The target is an avian galectin.

Target sequence: LGTFEMFNLDWKVGGTMKIKGHISENADRFAINLGCKSSDLALHFNPRFNESVIVCNSLCSDNWQQEQRDKHFSFHKGSTVKIIIEFLGDKFLVKLPDGHEVEFPNRHGYDKISYLNIHGGFKVTSFKVE

Starting binder sequence: MDMKIRFKFPKELGGRSKVIVEIEDDGEIITIPLELEYSEEDGPVLVIPKKEVEKLKKLDSEIRELVASIIESALDFLERELRRRLRRRRR

The two are predicted to dock like this:
């Protein structure tokens, strides 16, 4: 298991981010975090295998905000997946391998994402921004 | 022990801009500066300097393959991002 971080990223509204990775056989959860620094996240996208739920939230000055939960859970341990995230301005759209889409509002008005963190039972194998 | 891989982009683009890749394993940090090179034919590209490739060759083969795969993916992203930033300056 590893951690993948990017600093000083300049990912702006209108962009598409494509992330491929391998979910470990013993994964409990993983998270894709987008924001301006580790304490301030516009999107925390957190599939949880032990709860069979996708949890999304935002983080403001190390304070978690209100959770959004999606019970549509189609991730499988030990699989390789492609996750597509669109930064639409007023919201993020996360496209899952089975065609399900998770929307999450841009609660704090980010006009760009400058920090990315991916951790937990997910090993990044490909990363693309268009 | 789990590996951490960090990419640090330059805040400003210039002829000496570098993207810093940090690989942390068991408290040891290996730093790989990727350099911006300009080609008249292809424009800006990010490259792994030859001496930095030698650091990669010294890694355990499984670790080296993982790191190289992620760096290759990130190089495609970084190159597109650099080209996008430069095109936004054009009239």
């Amino acid at each position: 298991l590893g951690t993948f971080e990017m600093f000083n990223l300049d990912w702006k509204v209108g962009g598409t981010m494509k992330i491929k990775g391998h979910i470990s056989e013993n994964a409990d959860r993983f998270a894709i975090n987008l924001g301006c620094k580790s304490s301030d996240l516009a999107l925390h996208f957190n599939p949880r295998f032990n709860e069979s739920v996708i949890v999304c939230n935002s983080l403001c000055s190390d304070n978690w905000q209100q959770e959004q939960r999606d019970k549509h859970f189609s991730f499988h341990k030990g699989s390789t997946v492609k996750i597509i995230i669109e930064f639409l301005g007023d919201k993020f759209l996360v496209k899952l391998p089975d065609g399900h889409e998770v929307e999450f509002p841009n609660r704090h008005g980010y006009d760009k994402i400058s920090y990315l963190n991916i951790h937990g039972g997910f090993k990044v194998t490909s990363f693309k921004v268009e | 022990m789990d590996m951490k891989i960090r990419f640090k982009f330059p805040k400003e683009l210039g002829g000496r801009s570098k993207v810093i890749v940090e690989i942390e394993d068991d408290g040891e940090i290996i730093t790989i500066p990727l350099e911006l090179e300009y080609s008249e034919e292809d424009g800006p590209v990010l490259v792994i300097p030859k001496k930095e490739v030698e650091k990669l060759k010294k890694l355990d083969s499984e670790i080296r393959e993982l790191v190289a795969s992620i760096i290759e993916s990130a190089l495609d992203f970084l190159e597109r991002e650099l080209r996008r930033r430069l095109r936004r300056r054009r009239r």

All structures here are modeled, and the effects on binding are estimates that no experiment has tested.

The binder bearing D2H, K11L and L66F is predicted to fall far short of the starting design, the first incumbent. Originally, binder D2 in strand 1 grazes target L1 and G2, loop residue K11 rests against target N8, and L66 in helix 2 meets target K123. The variant cannot be placed reliably on the target, so its contacts offer no explanation.

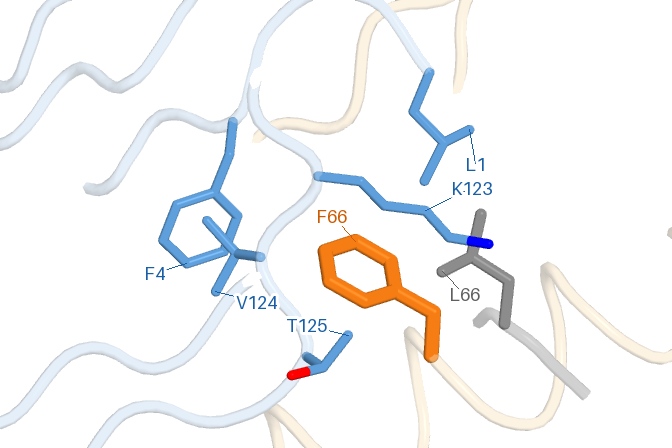
L66F near target F4, K123 and V124, with the old side chain in gray, the new one in orange and target residues in blue. In every panel, a dashed line is a polar contact in that particular model; the discussion ignores those that don't recur across predictions.

The modeled interaction between the target and the S73L variant benefits. The serine, in helix 2, only skims target S126 and F127, whereas leucine lies against target F127 and V129. This added nonpolar contact probably outweighs the loss of the one between binder I70 and target F4. The variant becomes the incumbent.

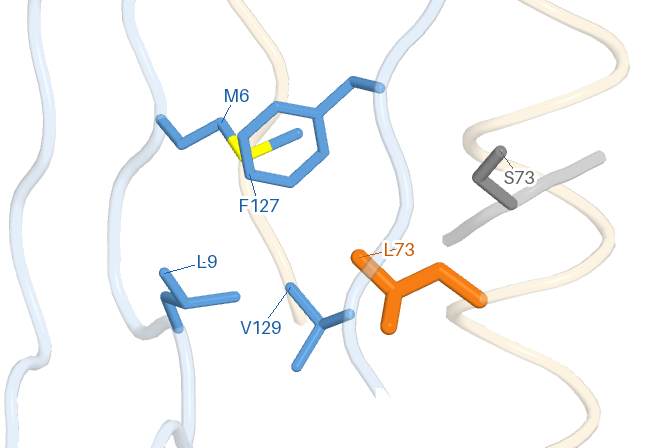
S73L beside target F127 and V129, with the old binder superposed on the new pose.

The D2A/K8R variant is expected to bind about as well as the incumbent. Binder position 2 makes no lasting contact with either side chain. Further along strand 1, arginine leans on target F7 as lysine does, consistent with both offering the ring a long aliphatic stem. Neither substitution is kept.

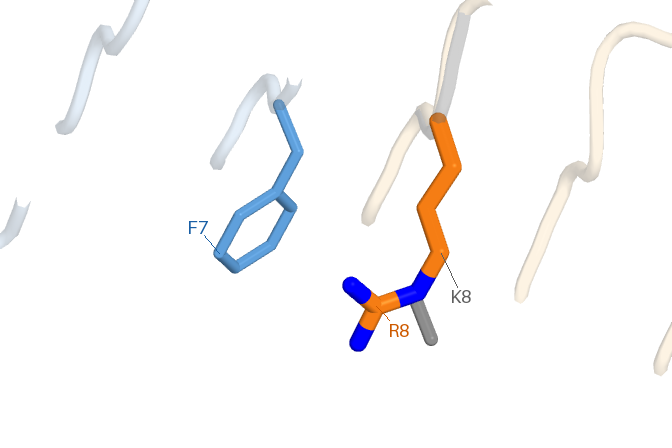
K8R beside target F7.

For D2E with L66E, the model expects binding to fall sharply. Binder E2 picks up a contact with target L1, while position 66 exchanges its packing against target F4, V124 and S126 for a salt bridge to target K123. The pose shifts, binder E62 loses its own bridge to K123, and binder F9 and I70 leave target M6. A charge may be a poor replacement for leucine on this largely nonpolar patch, although the two substitutions are not separated. The incumbent stays.

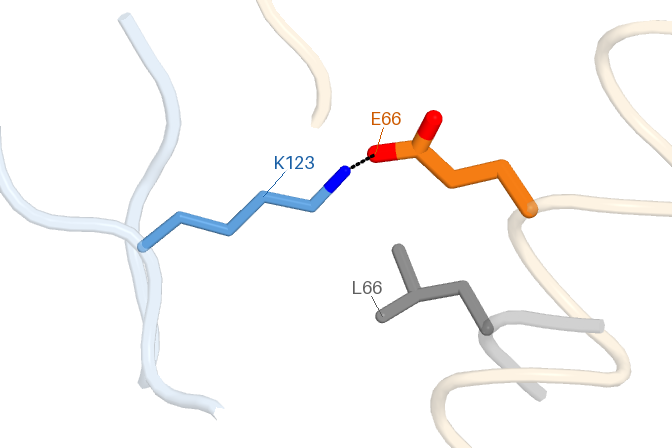
L66E and target K123, with the old binder superposed on the new pose.

The binder with I5K and I70W is predicted to underperform the incumbent by a wide margin. In the incumbent, I5 pairs strand 1 with the backbone of target T3 and E5, and I70 in helix 2 sits against target M6 and F127. No dependable pose emerges for the variant, which is dropped. Either a charge or a bulky ring could disturb this region.

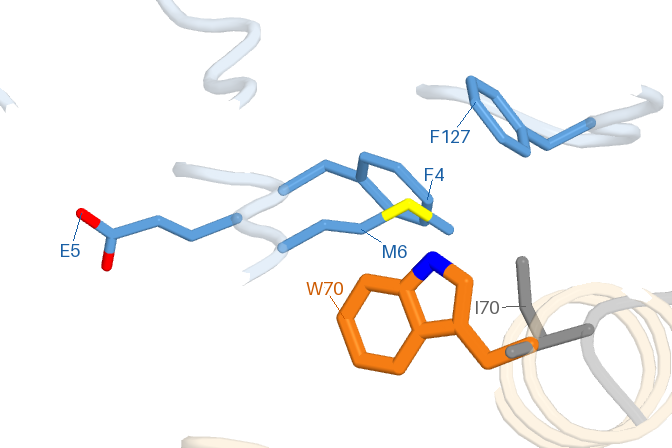
I70W near target F4, M6 and F127, with the variant superposed on the earlier design's pose.

The computed verdict on K4R, K8Y and F77L is improved binding, and all three are carried forward. On strand 1, R4 retains the contact with target T3, and Y8 retains that with target F7, now ring against ring. In helix 2, F77 lies against the acidic target D10, whereas L77 has no stable partner. Aromatic packing or withdrawal of a hydrophobic ring from a charge might help, but no single substitution can be credited.

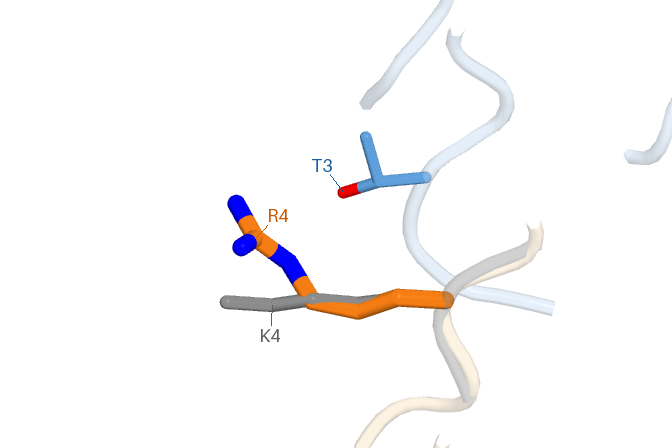
K4R beside target T3.

The binder bearing F7E and L73Y does far worse than the incumbent in the prediction and is discarded. Binder F7, in strand 1, contacts target F4 and M6 and pairs with the backbone of target E5 and F7. Glutamate gives all this up for a backbone hydrogen bond to target N8, and the neighboring strand contacts rearrange. Y73 keeps target V129 but trades F127 for L9. Disrupted strand pairing is a plausible cause, though the tyrosine may contribute.

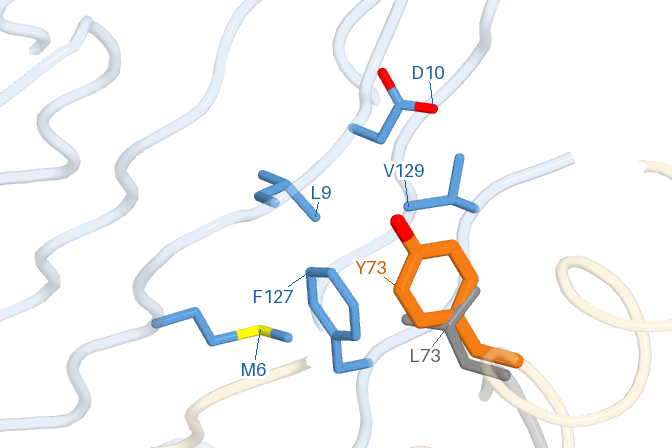
L73Y near target L9, F127 and V129.

The predicted interaction between the target and the F7V/L73S variant benefits. Valine, a residue well suited to strands, preserves the backbone pairing and the contacts with target F4 and M6. The restored serine replaces leucine's packing with hydrogen bonds to the backbone of target F127 and V129, and binder S69 and L77 reach target S126 and V129, respectively. Since leucine is favored earlier, alongside binder F7, the preference at 73 may depend on its surroundings, with smaller side chains together letting the helix settle closer. This variant becomes the incumbent.

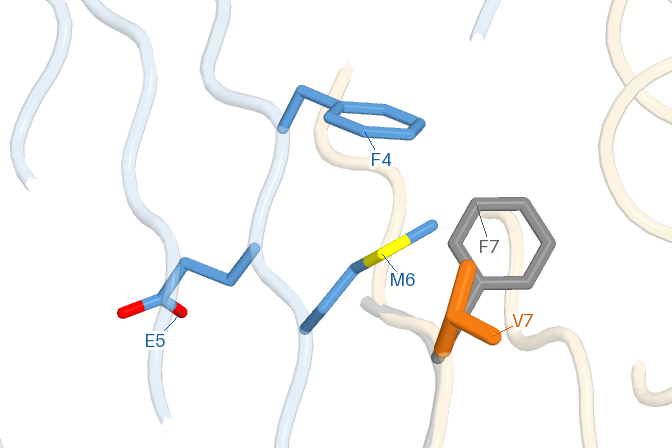
F7V beside target F4, E5 and M6.

The V7F/L66I/R80Q variant is expected to bind much more weakly and is not kept. Binder F7 makes the same contacts as valine. In helix 2, I66 holds target F4, V124 and T125 but misses S126, which binder S69 also loses. Q80 gives up arginine's packing and backbone hydrogen bond with target E130, the terminal residue. The helix appears to loosen at separate points, but the substitutions' individual shares are unknown.

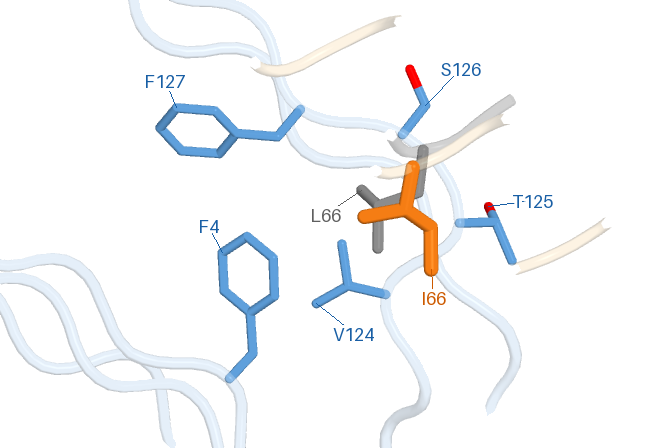
L66I near target F4, V124, T125 and S126.

For R4N, S69I and I70W, the model expects a steep fall in binding. Binder N4 gains a hydrogen bond to the backbone of target T3. In helix 2, I69 touches target T125 but cannot reproduce serine's hydrogen bond to the backbone of target F127. W70 spreads from target F4 onto M6, V124 and F127, while binder V7 loses M6 and binder L66 loses F4 and V124. The tryptophan may displace useful neighbors, which would fit the earlier I70W variant too. The incumbent stands.

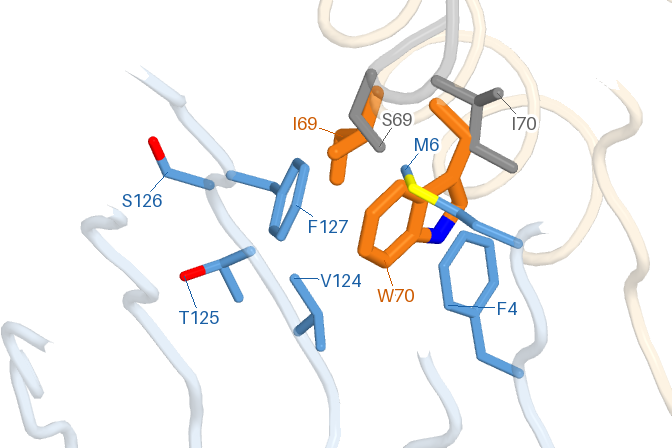
I70W and S69I near target F4, M6, T125 and F127, with the old binder superposed on the new pose.

The binder with F9K and K11R underperforms the incumbent in the model and is set aside. Binder F9, in the loop after strand 1, covers target M6, N8 and L9 and hydrogen-bonds through its backbone to target F7 and N8. Lysine instead forms a salt bridge with target D10, close to the like-charged target K12, and R11 finds no steady partner. Some strand pairing also disappears, suggesting that the ring helps hold the strand in place.

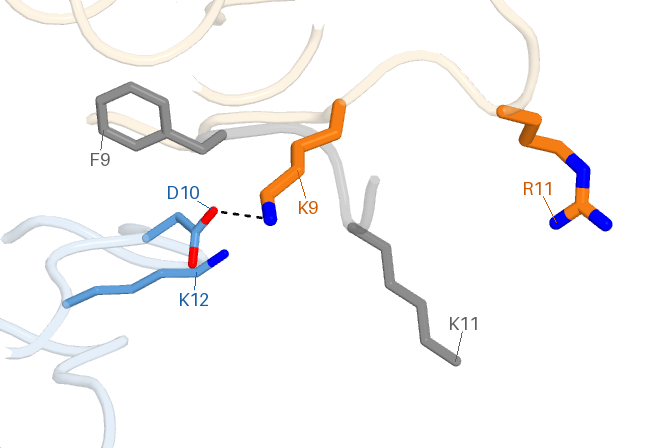
F9K and K11R near target D10 and K12, with the old binder superposed on the new pose.

The modeled verdict on R6Q with D76E is unchanged binding. On strand 1, glutamine replaces the salt bridge to target E5 with a hydrogen bond and still touches target F7, apparently an adequate exchange. Position 76 in helix 2 remains at the fringe, near target V129. Neither substitution is retained.

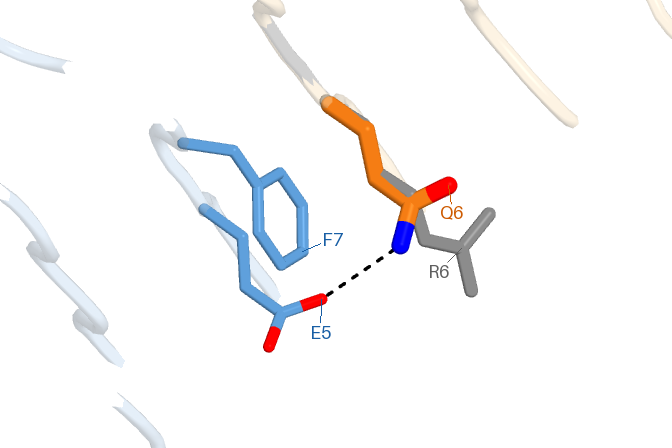
R6Q beside target E5 and F7.

The binder bearing F9V and S69N is predicted to trail the incumbent, which remains in place. Binder V9 keeps the backbone hydrogen bonds but no longer reaches target M6 or L9, again pointing to the value of a large nonpolar side chain here. N69 still bonds to the backbone of target F127 but leaves target S126, and binder S73 loses its bond to F127. Either substitution could account for the decline.

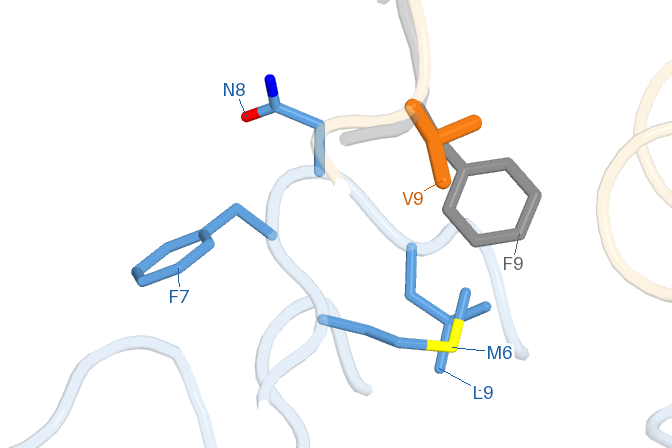
F9V near target M6, N8 and L9.

The computed interaction between the target and the I5V variant is essentially unaffected. Both branched side chains touch target F4, and backbone pairing with target T3 and E5 persists, so isoleucine's extra carbon seems dispensable. The incumbent is unchanged.

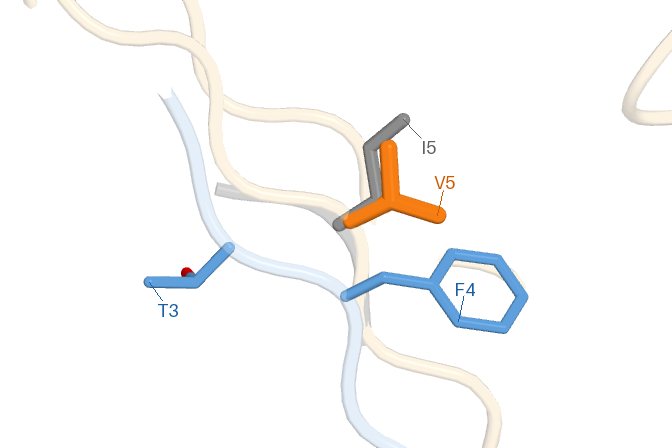
I5V beside target T3 and F4.

The M3L variant probably binds about equally, according to the model. Leucine, early in strand 1, keeps the backbone pairing with target T3 and extends it to target L1. These are main-chain contacts, which may explain the indifference to the side chain. The substitution is not adopted.

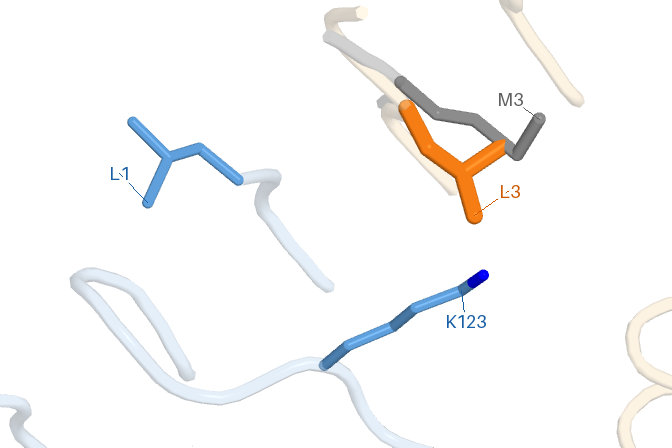
M3L near target L1 and K123.

For I5V with G15K, the model expects binding to rise, and the pair enters the incumbent. Binder V5 again reproduces isoleucine's contacts. Because I5V alone is neutral, the gain points to G15K or the combination, yet this loop position has no persistent target contact as glycine or lysine. The contacts do not explain the result.

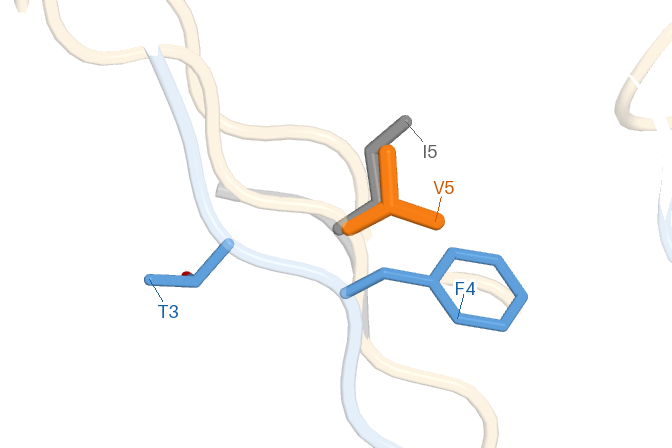
I5V next to target T3 and F4.

The binder with R6Q alone is predicted to match the incumbent. The salt bridge to target E5 again becomes a hydrogen bond, and contact with target F7 survives. A long polar side chain seems sufficient, with or without charge. Arginine stays.

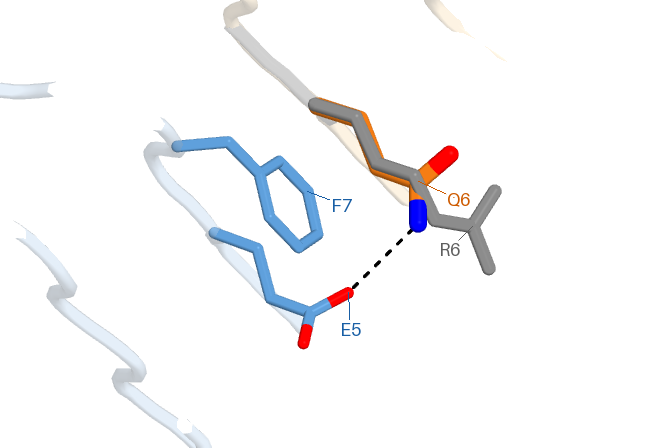
R6Q next to target E5 and F7.

The predicted verdict on E81K with R84F, both in helix 2, is unchanged binding. Binder K81 removes a like-charge approach to target D10 but forfeits a salt bridge to target K12. F84 ends arginine's close approach to K12 without making a stable contact. These effects may cancel or simply be small, and neither substitution is kept.

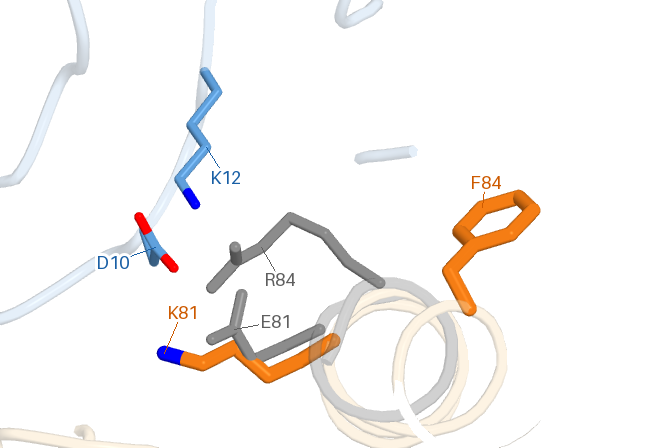
E81K and R84F near target D10 and K12.

The best design overall carries K4R, I5V, F7V, K8Y, G15K and F77L. It is predicted to bind far better than the starting design, through a confidently modeled interface.

Final binder sequence: MDMRVRVYFPKELGKRSKVIVEIEDDGEIITIPLELEYSEEDGPVLVIPKKEVEKLKKLDSEIRELVASIIESALDLLERELRRRLRRRRR

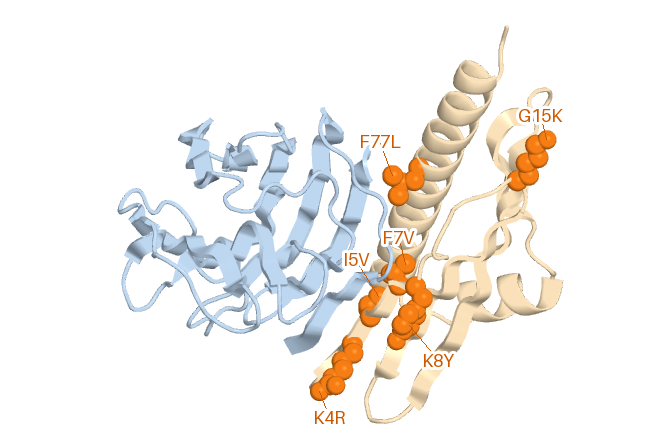
The final complex, with the target in pale blue, the binder in pale orange and side chains that differ from the start as orange spheres.

The predictions favor a binder that pairs a strand with the target's backbone from L1 to F7 and lays a helix along target K123 to E130. On the strand, they favor branched nonpolar residues at binder positions 5 and 7, against target F4 and M6, followed by phenylalanine at 9 over target M6 and L9. Binder position 6 accepts arginine or glutamine opposite target E5, and position 8 accepts tyrosine or a long basic residue against target F7.

On the helix, the favored arrangement has binder L66 and I70 against target F4, serines at 69 and 73 bonding to the backbone of target F127 and V129, and L77 against V129. Binder E62, E72 and R80 engage target K123, K128 and E130, respectively. The predictions disfavor variants with charges at binder positions 5, 7, 9 or 66, tryptophan at 70, or replacements for F9, L66, S69 or R80. Each of these comes with other substitutions, so the individual penalties remain inferences.